Nanobody variants against a Bacillales DUF2624 domain-containing protein

Target, the DUF2624 domain-containing protein (possibly one domain of it): MNPFVQQFINQKLKTITVDELLKHAKNYNINLSQAEAAKIITILKAEKNISIDNDEQHRNIIKKIGKEVNVNLAKKANELLRQFKK

Starting nanobody (VHH): DVQLVESGGGLVQPGGSLRLSCAASGFIFRLFKLGWFRQAPGKEREFIGAILPLGNPTYYEVSEKGRFTISRDNSKNTLYLQMNSLRPEDTAVYYCAATLRLKNLKNYDYWGQGTLVTVSS

Here is the predicted structure of the unmutated complex.
Amino acid sequence: MNPFVQQFINQKLKTITVDELLKHAKNYNINLSQAEAAKIITILKAEKNISIDNDEQHRNIIKKIGKEVNVNLAKKANELLRQFKK
Amino acid sequence: DVQLVESGGGLVQPGGSLRLSCAASGFIFRLFKLGWFRQAPGKEREFIGAILPLGNPTYYEVSEKGRFTISRDNSKNTLYLQMNSLRPEDTAVYYCAATLRLKNLKNYDYWGQGTLVTVSS
């Protein structure tokens, strides 16, 4: 994997806004409220760096989404993440 | 019903320039990694470069050395390849490709049918 790609993706995920997340989620047929999107962004920003290769980190993020937001959203997020990591 | 359609190929003299377009439909364009490839007769398909979603950073294979520029217009669902200082060895069929896969820059799920670029006097 290209280190430049990893750094750019991580920076983008750390700076994503609620409006951007709502727009992207709608594109994947995922309905988010503003409150749900804010919670997801808080979870993502708590990570110093998000590595596409760190499966344990990904599992922990998905677990937090399921616990703190909802289980169906966590399932959909995990399906998207798996696709990105191929 | 994913579609990628290249256009803009043709005959061009050495030293000339050409811009290829890749019109996309059937997927959410702005969220995909997009790539350009080419294949000369009797040769293996060659990766030219990629443009990522989210800010549109570009990566180029070393052999291109600044002659080619990849860009995208998300409002038009169109990917571009600007080719400058063309040489006869750039003669090939050029393909665009798209995928949600981000880990490997060279892996793609959807492919266009190609557009022929011929560089000759």

The site on the target was mostly helical. It combined aromatic and aliphatic residues (F4, V5, F8, I9, Y28, L81, F84) with polar and basic ones (K12, H24, N27, H58, Q83, K85), while loops contributed N2, I52 and K86. Below, target residues are labelled as such, and all others belong to the nanobody. Numbering is sequential along each chain and follows no antibody scheme. All structures, and every verdict on whether binding rose, fell or held, were computed rather than measured.

1. L54I in CDR2 and L100K in CDR3 were made on the starting design, which had no reliable placement on the target and so no assignable contacts. The variant ranked lower. It could not be placed either, leaving no structural basis for blaming the altered branching at 54 or the added charge at 100.

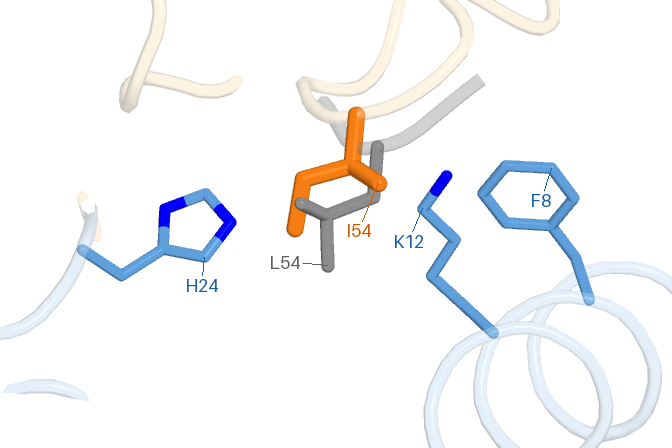
L54I near target F8, K12 and H24, with the old side chain gray, the new one orange and target residues blue. In every panel, a dashed line is a polar contact in that particular model; only those that persist from model to model count as bonds in the text.

2. T58F and Y59N added an aromatic ring at one CDR2 position and removed one from the next, where contacts were likewise unknown. Predicted binding was weaker than for the start. No dependable complex emerged to explain the drop, and the start remained the best design so far.

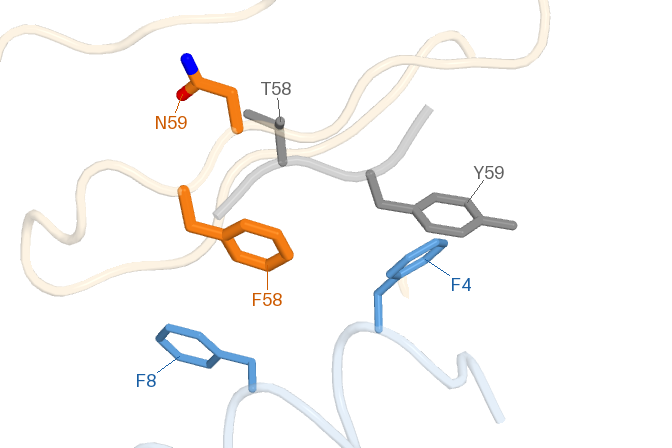
T58F and Y59N near target F4 and F8, with the old binder overlaid on the new pose.

3. G55E put an acid into CDR2, and K103F replaced a CDR3 lysine with an aromatic residue; neither old residue had known partners. The variant ranked far higher and became the best design so far. In a now well-defined complex, E55 formed a salt bridge with target K12. F103 packed among target I9, I52, L81, F84 and K85, and its backbone hydrogen-bonded to that of target F84. This largely hydrophobic pocket plausibly suited a phenyl ring much better than a charged amine, although this variant could not separate the two substitutions.

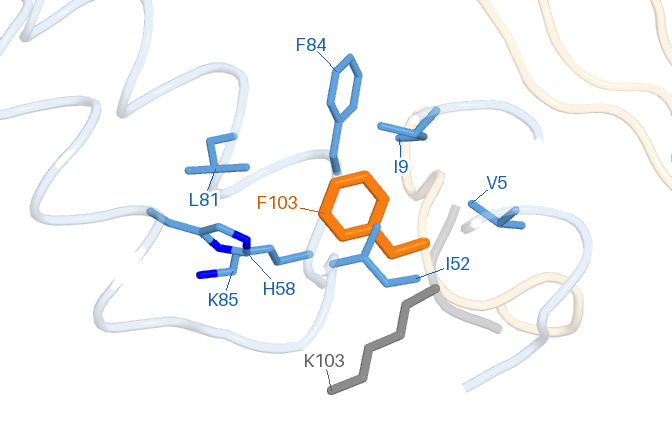
K103F among target V5, I9, I52, H58, L81, F84 and K85.

4. R30E, L31T and L105G were combined. In CDR1, R30 had hydrogen-bonded to target N27, and L31 had rested against target N27 and Y28; in CDR3, L105 had covered target N2, F4 and V5. By the model, this variant was far less likely to bind than variant 3. It had no reliable placement, and the effects of reversing a charge and trimming two leucines could not be told apart.

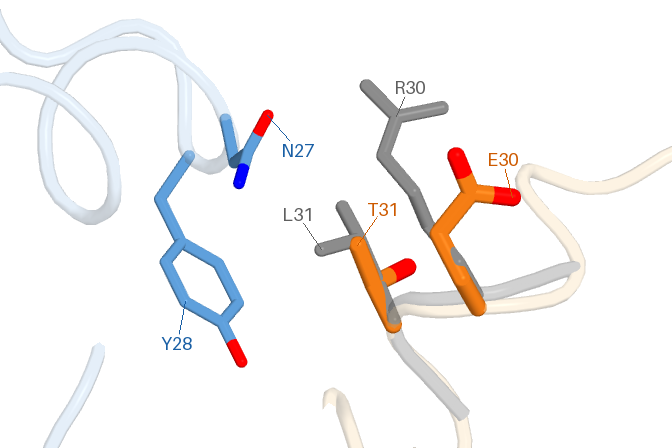
L31T and R30E near target N27 and Y28, overlaid on the earlier design's pose.

5. R101D reversed the charge of a CDR3 residue that lay against target K86. Predicted binding became much weaker, and the complex was no longer well defined. Simple charge pairing did not explain this, since an acid might be expected to suit a neighbouring lysine. Arginine's length, or its influence on the shape of the loop, may have mattered more.

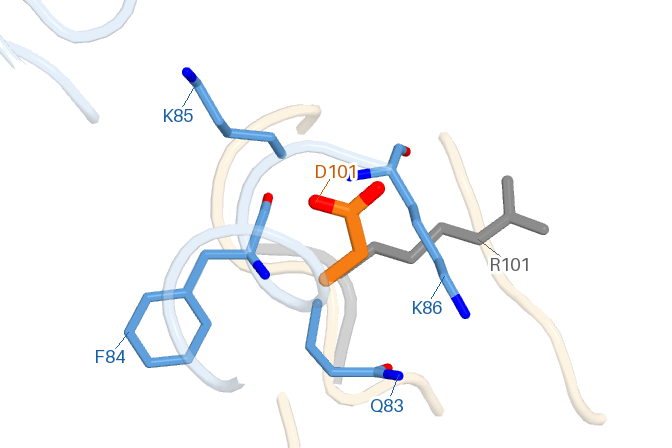
R101D near target Q83, F84, K85 and K86, overlaid on the earlier design's pose.

6. L52F enlarged a CDR2 side chain that touched target F4 and F8. The variant ranked about level with variant 3 and was not carried forward. F52 met target F4 and V5, apparently trading one hydrophobic contact for another of similar worth.

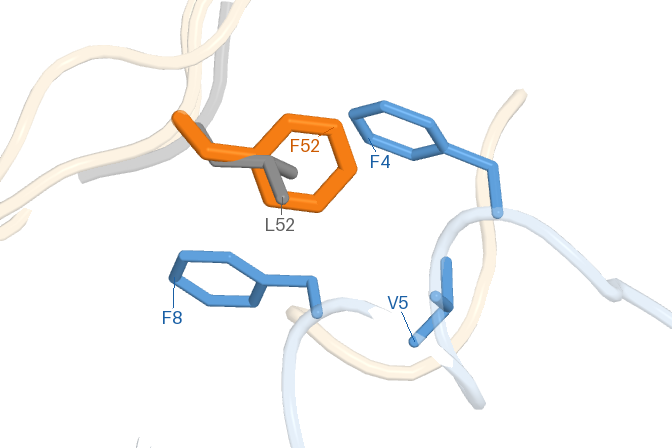
L52F beside target F4, V5 and F8.

7. R30S, E55Y and R101W removed three charges. The old residues had supplied, respectively, a hydrogen bond to target N27, a salt bridge with target K12 and packing against target K86. The combination ranked far lower, and the model could not settle on a complex. Losing R101 was a reasonable suspect after variant 5, but the other substitutions could also have contributed.

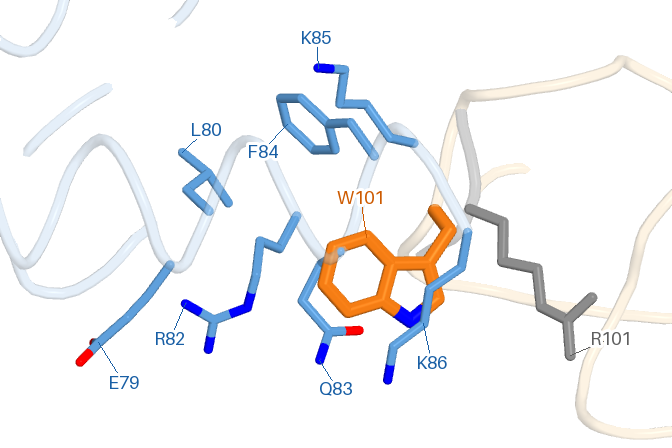
R101W near target E79, L80 and R82 through K86, overlaid on the earlier design's pose.

8. L31T was made alone, at the leucine lying against target N27 and Y28. Predicted binding was stronger, making this the best design so far. T31 kept both contacts and added a hydrogen bond from its backbone to target Y28, while R30 gained packing against target N27. The smaller side chain probably let CDR1 sit closer to the helix. This also suggested that the loss in variant 4 came from R30E, L105G or the combination.

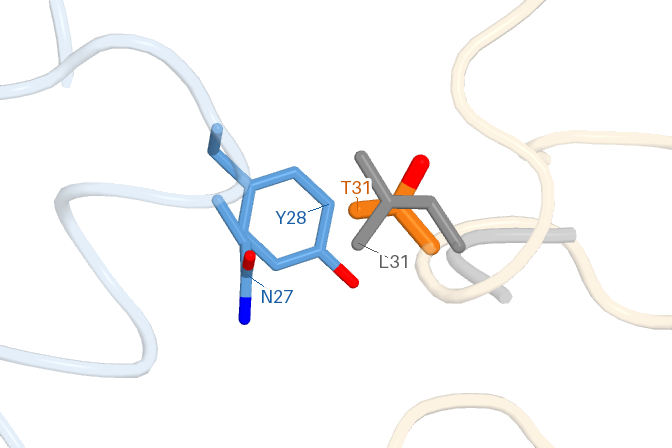
L31T beside target N27 and Y28.

9. T31Y enlarged the residue that engaged target N27 and Y28, and F103L shrank the one in the pocket formed by target I9, I52, L81, F84 and K85. The model rated the pair much less likely to bind than variant 8 and gave it no trustworthy placement. Tyrosine may have crowded CDR1, leucine may have underfilled the pocket, or both.

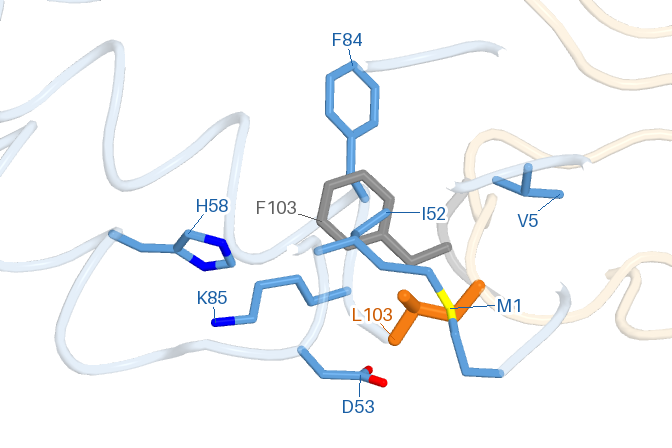
F103L with nearby target residues including V5, I52, H58, F84 and K85.

10. L52F, E55G and N104S came next. L52 had touched target F4 and F8. E55 had paired with target K12 but also sat near the like charge of target E20, and N104 in CDR3 had no consistent partner. The variant ranked higher and replaced variant 8 as the best design so far. F52 now spanned target F4, V5 and F8, while G55 only grazed target K12 and S104 only grazed target V5. L54 gained packing with target F8 and a backbone hydrogen bond to target K12, though it left target N27, and P57 left target F4. The salt bridge was thus dispensable here. Glycine may have relieved repulsion and let CDR2 resettle around the larger ring, but no single substitution could take the credit.

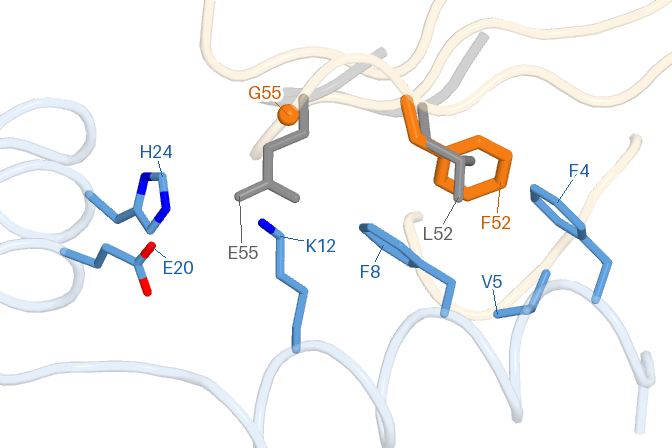
L52F and E55G with target F4, V5, F8, K12, E20 and H24.

11. L102P changed a CDR3 residue that packed against target F84 and shared a backbone hydrogen bond with it. Predicted binding was far weaker than for variant 10, with no well-defined complex. Proline lacks an amide hydrogen and restricts backbone geometry, so it probably distorted the segment that presented F103 to its pocket.

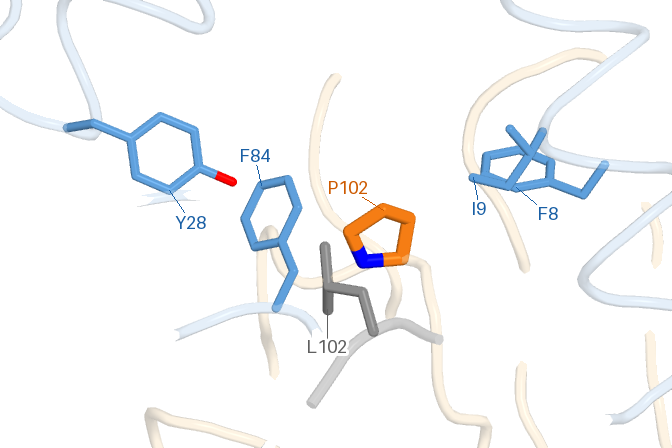
L102P near target F8, I9, Y28 and F84.

12. L105Y placed a phenol ring where leucine touched target N2. The ranking fell sharply. Y105 still touched target N2, and Y59 gained contact with target V5, but F52 lost target F4 and L54 lost its backbone hydrogen bond to target K12. The extra bulk in CDR3 appeared to disturb the fit of CDR2, so the cost may have arisen away from the substituted position.

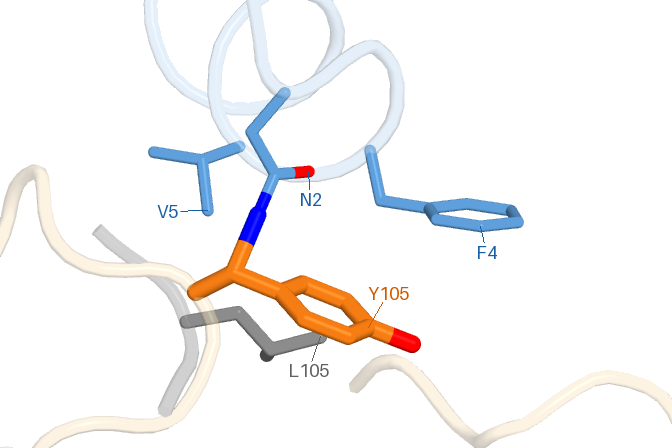
L105Y beside target N2, F4 and V5.

13. L102M and F103M put methionines at both positions that bonded to the backbone of target F84. L102 had also leaned on that residue, and F103 had filled the pocket. This variant was far less likely to bind, by the model. Both hydrogen bonds survived, as did the packing at 102, but M103 reached only target I52, F84 and K85, missing target I9 and L81. L54 also lost target F8. Backbone pairing seemed unable to make up for poorer hydrophobic packing.

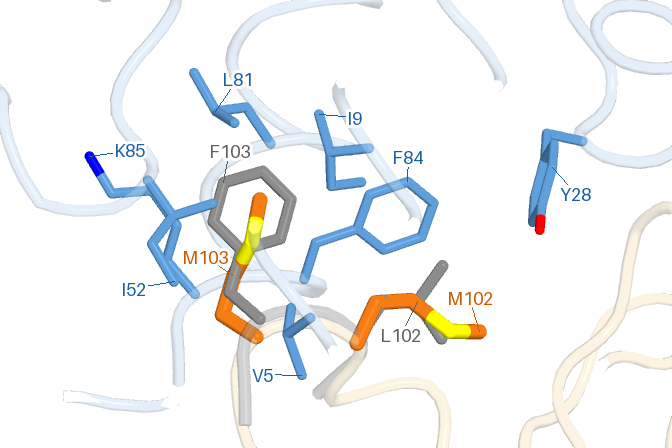
L102M and F103M among target V5, I9, Y28, I52, L81, F84 and K85.

14. L54I was paired with R101D. L54 had contacted target F8, K12 and H24, with a backbone hydrogen bond to that lysine, and R101 had lain along target K86. The variant ranked much lower and could not be placed reliably. R101D alone had caused a large drop in variant 5, so this said little about isoleucine at 54.

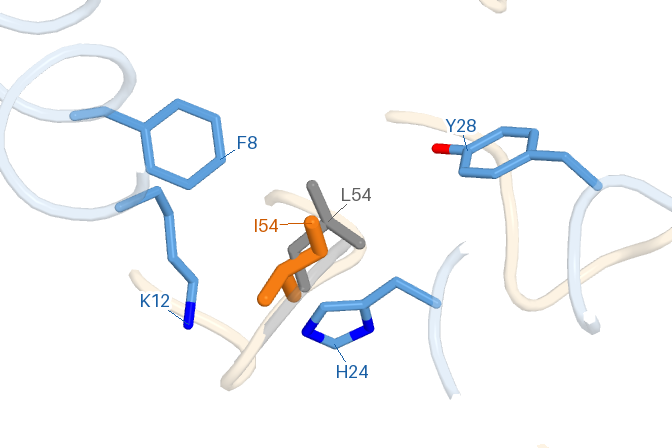
L54I near target F8, K12, H24 and Y28, overlaid on the earlier design's pose.

15. L54N and L105Q exchanged two leucines for polar amides, the first facing target F8, K12 and H24 and the second facing target N2. Predicted binding weakened greatly, and no dependable complex remained. Amides are costly to bury without hydrogen-bond partners, which could have applied at either position.

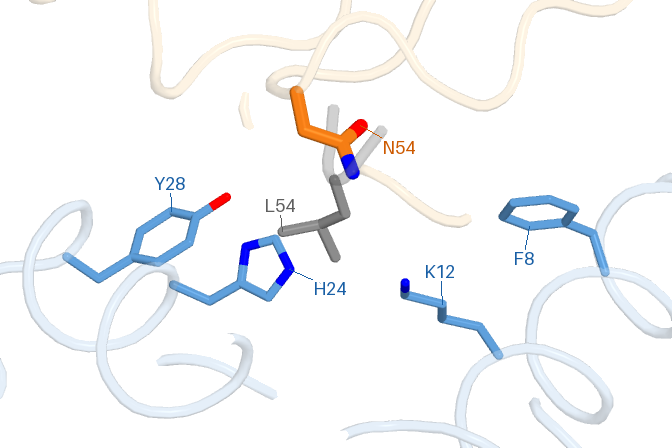
L54N near target F8, K12, H24 and Y28.

16. F103M was made alone, replacing the ring that contacted target I9, I52, L81, F84 and K85. It ranked lower than variant 10. M103 kept the backbone hydrogen bond and all of those neighbours except target I9, suggesting that a flexible thioether filled the pocket less completely than a broad ring. The larger drop in variant 13 hinted that L102M had added a cost there.

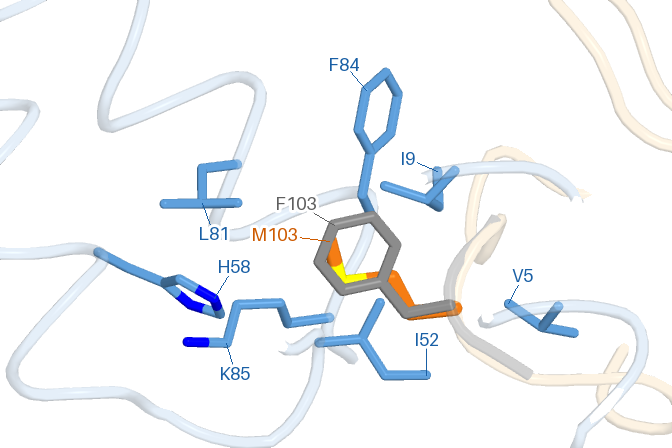
F103M among target V5, I9, I52, H58, L81, F84 and K85.

17. T31S removed a methyl group beside target N27 and Y28, and Y59F removed the hydroxyl from a CDR2 ring resting on target F4. Predicted binding was essentially unchanged, and neither substitution was kept. S31 retained the packing and backbone hydrogen bond with target Y28 and bonded to the backbone of target N27. F59 stayed on target F4, and L100 picked up contact with target Y28. Neither deleted group appeared essential.

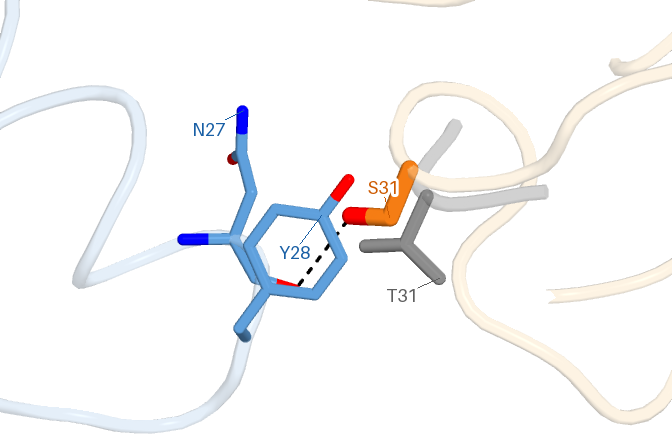
T31S beside target N27 and Y28.

18. L102I moved the branch point of the leucine that packed against target F84 and bonded to its backbone. The variant ranked about the same as variant 10 and was not adopted. I102 kept the packing without the hydrogen bond. That bond therefore seemed expendable, and proline's effect in variant 11 more likely came from loop geometry or lost packing.

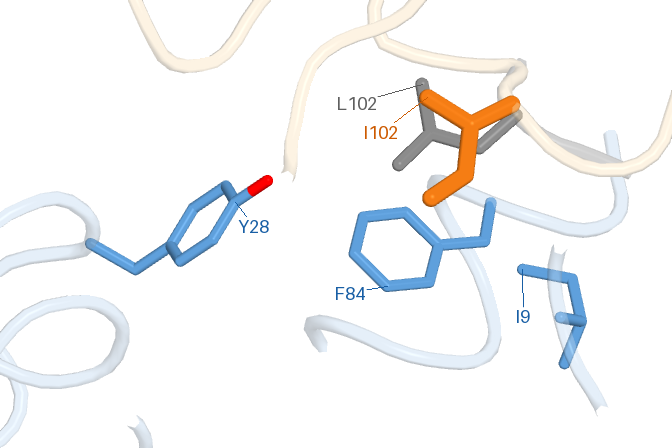
L102I near target I9, Y28 and F84.

The best design overall was variant 10, which differed from the start by L31T, L52F, K103F and N104S, with position 55 back at glycine. It ranked far higher than the start, and its interface was modelled with confidence.

Final nanobody: DVQLVESGGGLVQPGGSLRLSCAASGFIFRTFKLGWFRQAPGKEREFIGAIFPLGNPTYYEVSEKGRFTISRDNSKNTLYLQMNSLRPEDTAVYYCAATLRLFSLKNYDYWGQGTLVTVSS

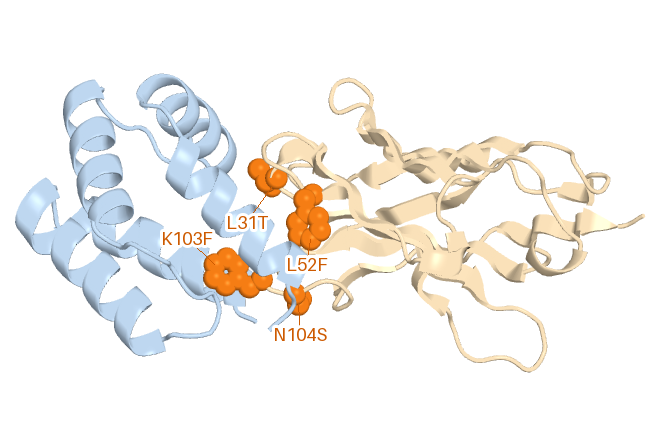
The whole final complex, with the target pale blue, the nanobody pale orange and side chains that differ from the start as orange spheres.

Against this target, the predictions favored hydrophobic packing from two loops, supported by backbone hydrogen bonds. In CDR3 they favored phenylalanine at 103, seated among target I9, I52, L81, F84 and K85. Around it they favored arginine at 101 against target K86, leucine or isoleucine at 102 against target F84, and leucine at 105 beside target N2. In CDR2, the preferred arrangement covered target F4, V5 and F8 with F52, P57 and an aromatic ring at 59, while L54 reached target F8, K12 and H24. Leucine and phenylalanine at 52 were comparable when compared alone, and no salt bridge from 55 was needed. In CDR1, the predictions favored a small residue at 31, threonine or serine, close to target Y28, with R30 retained against target N27.

The clearest things to avoid, by the model, were aspartate at 101, proline at 102, methionine at 103 and tyrosine at 105, each of which lowered the ranking on its own. Replacing R30 or L54, or introducing tyrosine at 31, leucine at 103, or glycine or glutamine at 105, also accompanied weaker predicted binding, but these were tried only in combinations and their individual costs remained uncertain.